Nanobody mutations against a DUF2442 domain-containing protein

The target, a DUF2442 domain-containing protein from a Bacteroidota bacterium: MNKIINISLQEPFKILCYFNNGEQRILDLKQALNPEQKYTKKVFDQKVFNQAKIGSFGEIFWEGIAEMKDLNGNVIPCEYDICPDFAYLNSKPI

The starting nanobody, numbered sequentially like the target: QVQLVESGGGLVQVGGSLRLSCVVSGSGNLSFIIGWYRQAPGKRREMVADIYYDGTIEYAGSVKGRFTISRDNAKKTSYLQMNNVKPEDTGVYYCRLWWQRSYWGQGTQVTVSS

Co-folded model of the target and the binder:
């Protein structure tokens, strides 16, 4: 399982990903993601994009921009994330 | 659209067993990462078990040897068999389908009582 251990954000909407296998790869979000999708499009706001974090499962994520339902059916905020294996397969080596 | 619906939660006695199910509907694909996560009151959501896209399975150390994750691709269903449950297993259990992004179910409550 690939894991991202560090990131460096680049304009426009690119992420230099450092993987646990020692590789460095550029993930271009405009090419890898569909910006017309409801929650995905929010990541293409520069202020939102700049808040990218690395999660405990080796993912890239943004807090509070997606939504889910709780047990009672209430809509609550949740993270929007990118799977590290998806990021690896959809990035280019530097 | 992708939807995940968990079922099978409830009250279970310490040392007992319970089986959780997660049905994936819509364009979801169990060939991606399918897993189970849990959240106890006042704690963050933690991984319980994942089946990775290559079929490799990972368990949290606290459940290894007691819980078993499986999937039935024909039924688009993932299962979590919980054996020898402990009070610390109490929480809301969520299934997760993960590839580009995560999709989560609404959760199912598991309560372990003595």

All structures and binding outcomes here are computed predictions, not laboratory measurements.

1. Q: The binder's CDR3 loop forms a salt bridge from Arg96 to target Asp81 and rests Arg101 against target Tyr80. What happens to predicted binding with methionine in place of Arg96 and proline in place of Arg101? A: It falls sharply, and no reliable pose emerges. Losing the charge pair or constraining the loop with proline could each be responsible.

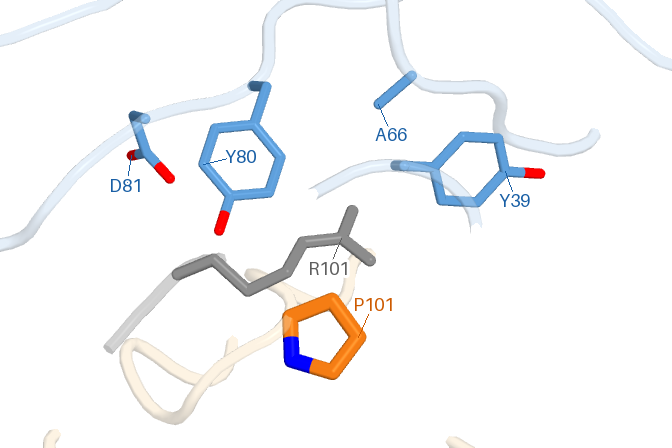
Proline in place of Arg101, overlaid on the earlier pose near target Tyr80 and Asp81, with the old side chain gray, the new orange and target residues blue. Dashes in these pictures mark polar contacts in a single prediction; some don't hold up in repeat predictions, and the text doesn't count them.

2. Q: In CDR3, Trp98 lies against target Phe57, Glu59, Asp81, Cys83 and Pro84. Does phenylalanine in place of Trp98 improve or spoil predicted binding? A: It seems to do neither, and tryptophan stays. The smaller ring gives up Phe57 and Pro84 but reaches target Ile82, suggesting that either aromatic can fill this space.

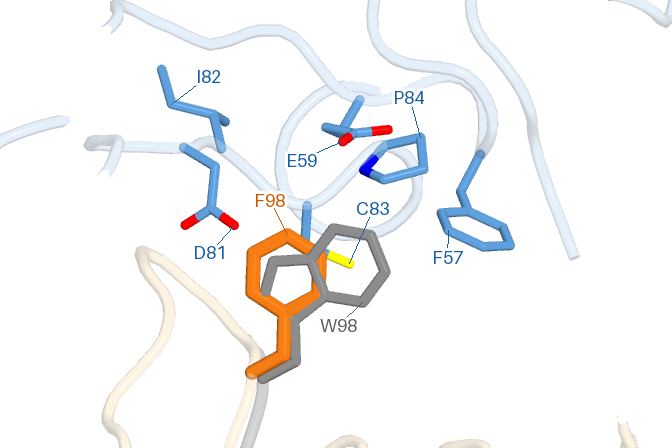
Phenylalanine in place of Trp98, among target Phe57, Glu59 and Asp81 to Pro84.

3. Q: CDR1's Gly28 has no lasting target contact, while Gln100 touches target Leu33 and Phe86 and hydrogen-bonds to Tyr80 and Cys83. Do valine in place of Gly28 and glutamate in place of Gln100 improve recognition? A: Yes, predicted recognition improves, and both are kept. Val28 makes no steady contact, and Glu100 retains the packing without the hydrogen bonds. The contacts do not explain the gain, and neither mutation can be credited alone.

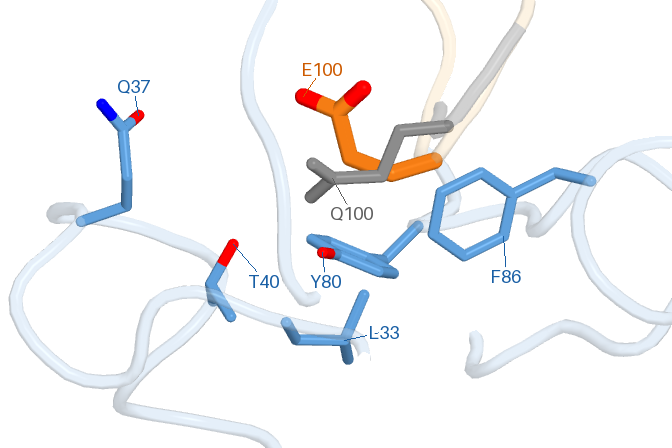
Glutamate in place of Gln100, near target Leu33, Tyr80 and Phe86.

4. Q: CDR2's Thr56 makes no steady target contact, and Glu100 leans on target Leu33 and Phe86. What is the likely effect of serine in place of Thr56 and alanine in place of Glu100? A: A large loss in predicted binding. Alanine keeps Phe86 but seems too short for Leu33. Ser56, though still out of contact, may also contribute.

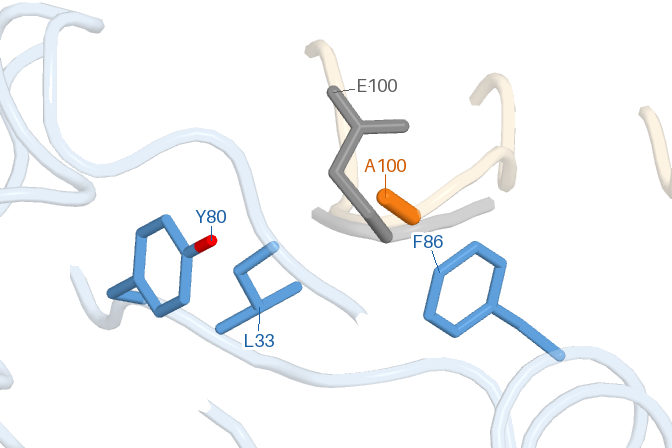
Alanine in place of Glu100, near target Leu33 and Phe86.

5. Q: In CDR1, Ile33 sits against target Cys83. Does asparagine in place of Ile33 give the target a stronger partner? A: Yes, a stronger one in the model, and this mutant becomes the best design so far. Asn33 hydrogen-bonds to target Asp85, probably because its amide offers the carboxylate a donor that isoleucine lacks. Framework Arg45 also gains a hydrogen bond to the backbone of target Lys69.

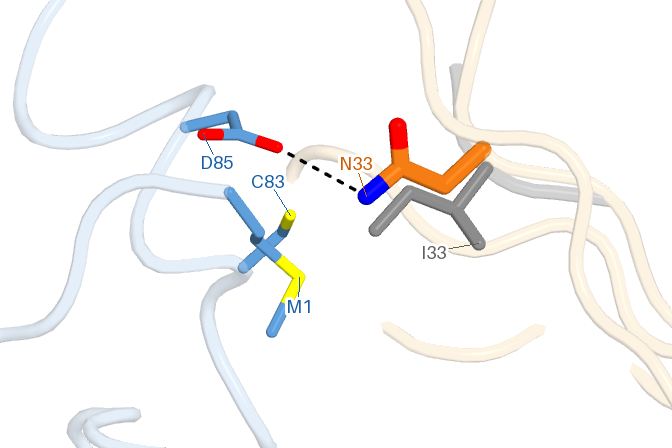
Asparagine in place of Ile33, near target Cys83 and Asp85.

6. Q: Arg101 now contacts target Tyr39 and Tyr80, while CDR3's Tyr103 grazes target Gln37. Is the mutant with serine in place of Arg101 and leucine in place of Tyr103 an improvement? A: No, it is a long step backward in predicted binding. Ser101 retains only Tyr80, and Leu103 has no steady contact. Serine may be too small to span both rings, though either mutation could be costly.

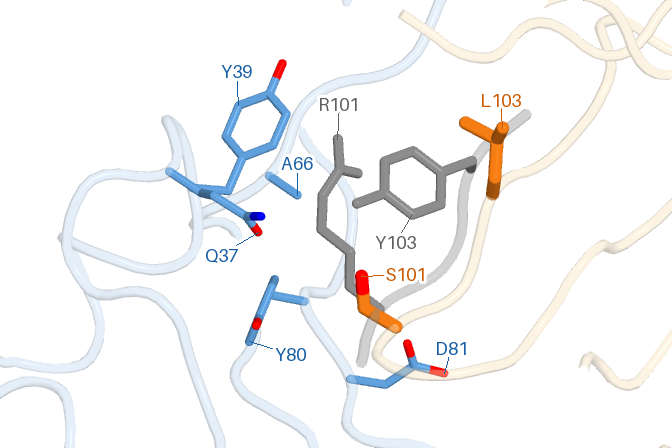
Serine in place of Arg101 and leucine in place of Tyr103, near target Gln37, Tyr39 and Tyr80.

7. Q: CDR1's Ile34 has no regular target contact, and Glu100 meets target Leu33 and Phe86. What happens to binding with methionine in place of Ile34 and aspartate in place of Glu100? A: It is predicted to go down. Asp100 keeps Phe86 and gains a backbone hydrogen bond to target Tyr80, but misses Leu33. With charge unchanged, reach may be the issue, although the non-contacting Met34 could also matter.

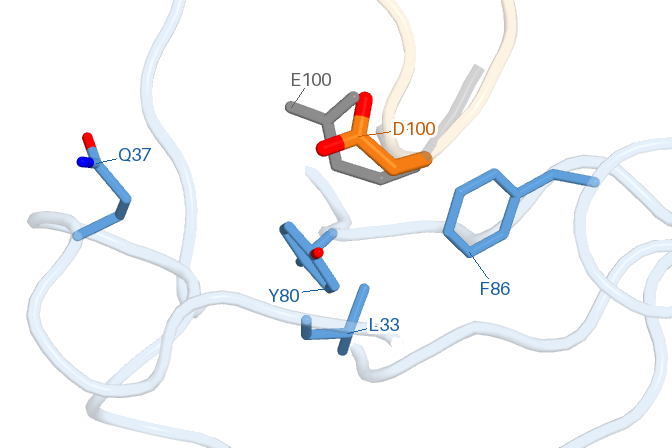
Aspartate in place of Glu100, near target Leu33, Tyr80 and Phe86.

8. Q: Glu100's partners, target Leu33 and Phe86, are both hydrophobic. Does isoleucine in place of Glu100 improve or spoil binding? A: It spoils predicted binding badly. Ile100 touches Phe86 and makes a backbone hydrogen bond with target Cys83, yet it too misses Leu33. A longer, unbranched side chain apparently matters more here than hydrophobicity.

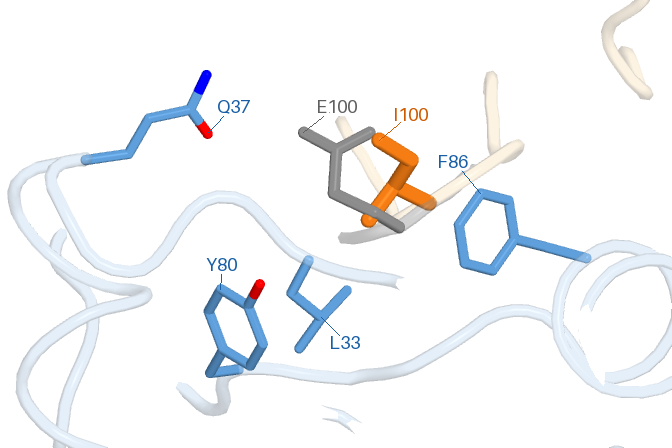
Isoleucine in place of Glu100, near target Leu33 and Phe86.

9. Q: Arg101 spans target Tyr39 and Tyr80, and Ser102 hydrogen-bonds to target Asp81 through both backbone and side chain. Do isoleucine in place of Arg101 and threonine in place of Ser102 improve recognition? A: No, predicted recognition worsens greatly. Ile101 trades Tyr39 for target Gln37, and Thr102 loses the backbone bond. Adjacent beta-branched residues may distort the loop, but their effects cannot be separated.

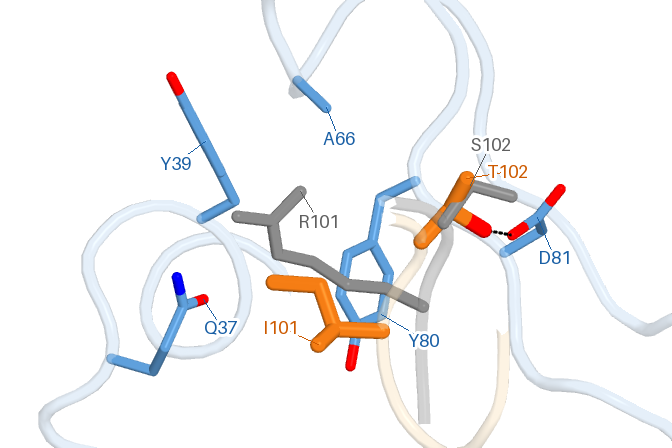
Isoleucine in place of Arg101 and threonine in place of Ser102, near target Gln37, Tyr39, Tyr80 and Asp81.

10. Q: Tyr103 only brushes target Gln37. What is the likely effect of lysine in place of Tyr103? A: A large predicted loss in binding. Lys103 finds no steady partner, the pose shifts, and framework Gln39 and Arg45 lose their respective contacts with target Leu71 and Lys69. Tyrosine's slight contact hardly explains this; perhaps its ring supports CDR3's shape.

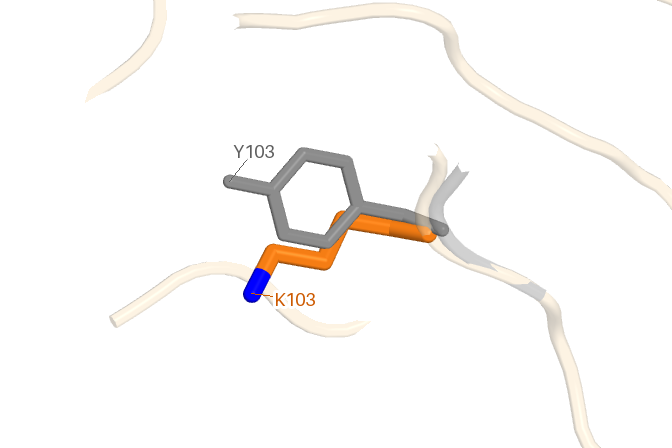
Lysine in place of Tyr103, with the old binder overlaid on the new pose and no target residue near enough to draw.

11. Q: Trp98 currently covers target Glu59 and Asp81 through Pro84, and hydrogen-bonds to Asp81's backbone. Does serine in place of Trp98 make a stronger partner? A: No, a much weaker one is predicted. Ser98 merely skims target Cys83, probably leaving bare a surface that either aromatic ring could cover.

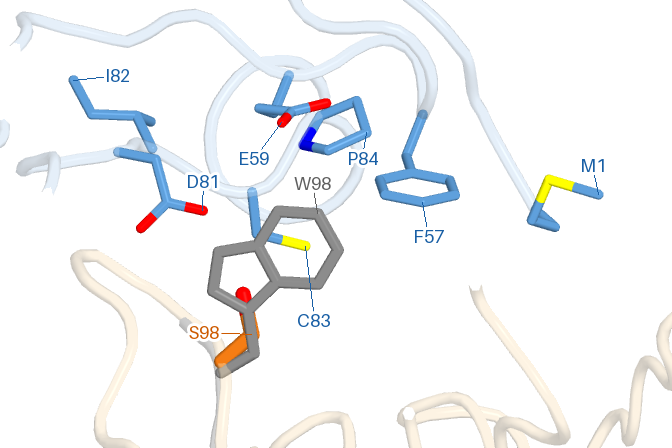
Serine in place of Trp98, near target Glu59 and Asp81 to Pro84.

12. Q: Asn33 hydrogen-bonds to target Asp85. Is proline in place of Asn33 an improvement on the best design so far? A: No, predicted binding is far worse. Pro33 touches target Cys83 but cannot donate a hydrogen bond. Isoleucine also lacked that bond, so proline's rigidity may add further harm: binder Phe32 comes against the target, and binder Trp99 loses its backbone bond with Cys83.

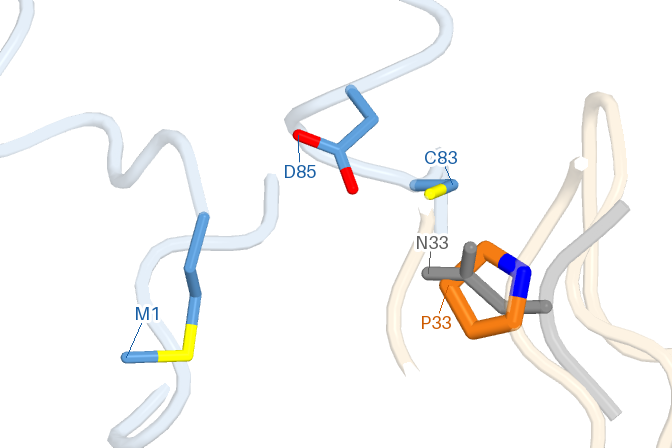
Proline in place of Asn33, near target Cys83 and Asp85.

13. Q: Trp98's contacts include the acidic target residues Glu59 and Asp81. What happens to binding with lysine in place of Trp98? A: It drops steeply in the prediction. Lys98 touches only target Cys83 and forms no salt bridge, while Trp99 loses its backbone bond. Positive charge seems a poor substitute for a broad ring.

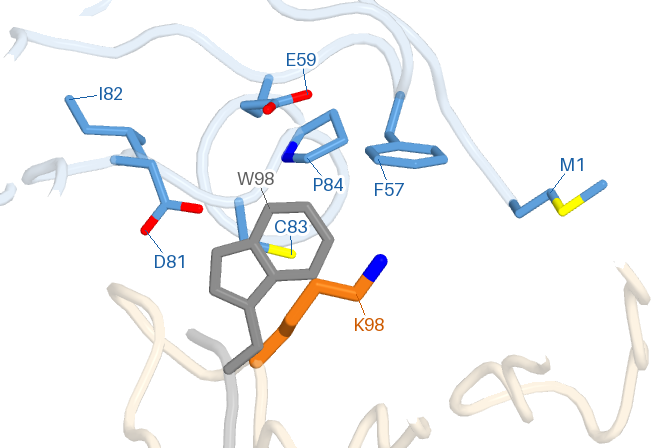
Lysine in place of Trp98, near target Glu59, Asp81 and Cys83.

14. Q: Val28 has no persistent target contact. Does isoleucine in place of Val28 help or hurt predicted binding? A: Apparently neither, so valine stays. Ile28 also remains off the interface, where an extra carbon probably matters little, although Arg45's bond to target Lys69 disappears.

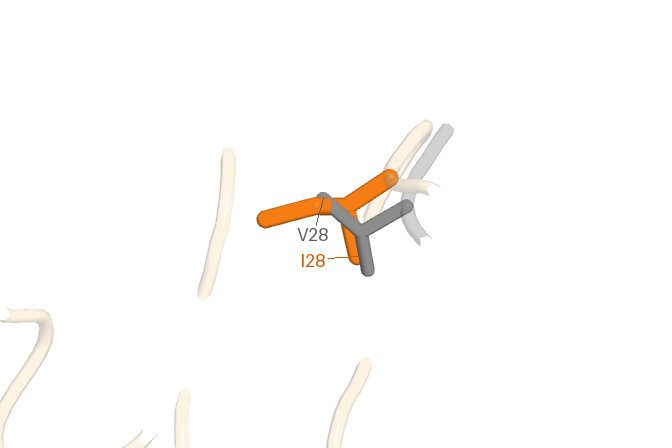
Isoleucine in place of Val28, with no target residue near enough to draw.

15. Q: In CDR2, Tyr53 rests on target Asp85 and Leu89. Does proline in place of Tyr53 improve recognition? A: No, modelled recognition worsens markedly. Pro53 keeps Asp85 but loses Leu89, and Asn33's hydrogen bond disappears. Tyrosine probably supplies reach and helps position Asn33.

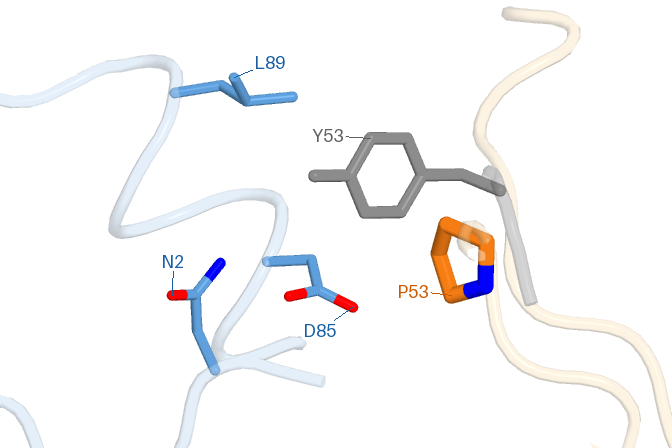
Proline in place of Tyr53, near target Asp85 and Leu89.

16. Q: CDR2's Tyr52 touches target Met1, and Tyr53 touches target Asp85 and Leu89. What is the likely effect of aspartate in place of Tyr52 and histidine in place of Tyr53? A: A large loss in predicted binding. Asp52 hydrogen-bonds to Met1's backbone and His53 to Asp85, but Leu89 is lost and Asp52 brings negative charge close to Asp85. Repulsion, lost packing or both may outweigh the new bonds.

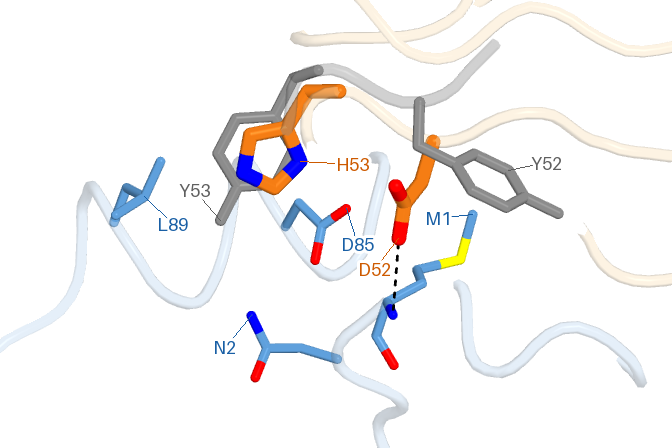
Aspartate in place of Tyr52 and histidine in place of Tyr53, near target Met1, Asp85 and Leu89.

17. Q: Arg101 lies against target Tyr39 and Tyr80. Does tyrosine in place of Arg101 give the target a stronger partner? A: Yes, a stronger one is predicted, and the mutation is kept. Tyr101 holds both contacts, and also packs against and hydrogen-bonds to target Gln37. The site seems to reward a large, flat, polar side chain without needing positive charge.

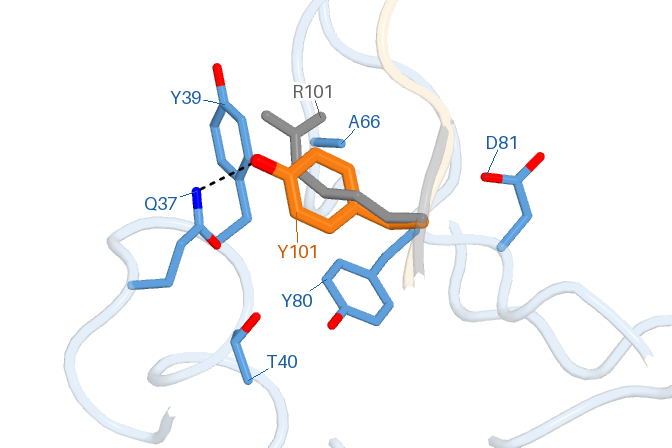
Tyrosine in place of Arg101, near target Gln37, Tyr39 and Tyr80.

The best design overall carries Val28, Asn33, Glu100 and Tyr101, and is predicted to bind far better than the starting nanobody: QVQLVESGGGLVQVGGSLRLSCVVSGSVNLSFNIGWYRQAPGKRREMVADIYYDGTIEYAGSVKGRFTISRDNAKKTSYLQMNNVKPEDTGVYYCRLWWEYSYWGQGTQVTVSS

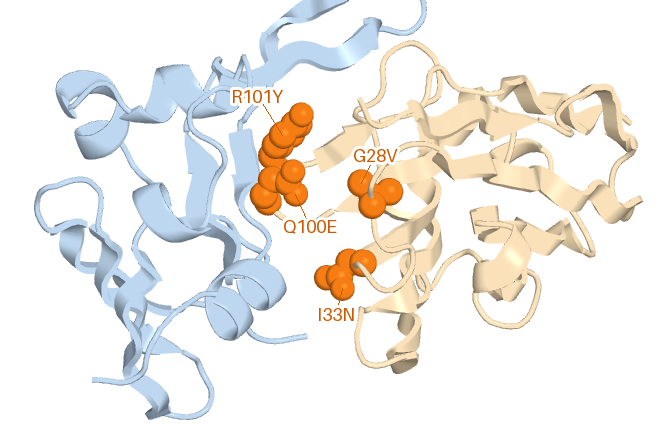
The final complex, with the target pale blue, the binder pale orange and side chains that differ from the start as orange spheres.

The predictions favor a binder whose CDR3 lies along target Tyr80 to Phe86. They suggest an aromatic at binder position 98, a long side chain such as glutamate at 100 to reach target Leu33, and tyrosine at 101 to span target Gln37, Tyr39 and Tyr80. Binder Arg96 and Ser102 engage target Asp81, and Trp99 bonds to target Cys83's backbone, though none is tested alone.

Around target Asp85, the predictions favor a hydrogen-bond donor at binder position 33 and a tyrosine at 53 that reaches target Leu89. Binder Tyr103 appears worth keeping despite its minimal contact, and the framework adds contacts with target Met68, Lys69 and Leu71. They disfavor serine or lysine at binder position 98, short or beta-branched residues at 100, proline at 33 or 53 and, less certainly, negative charge beside target Asp85.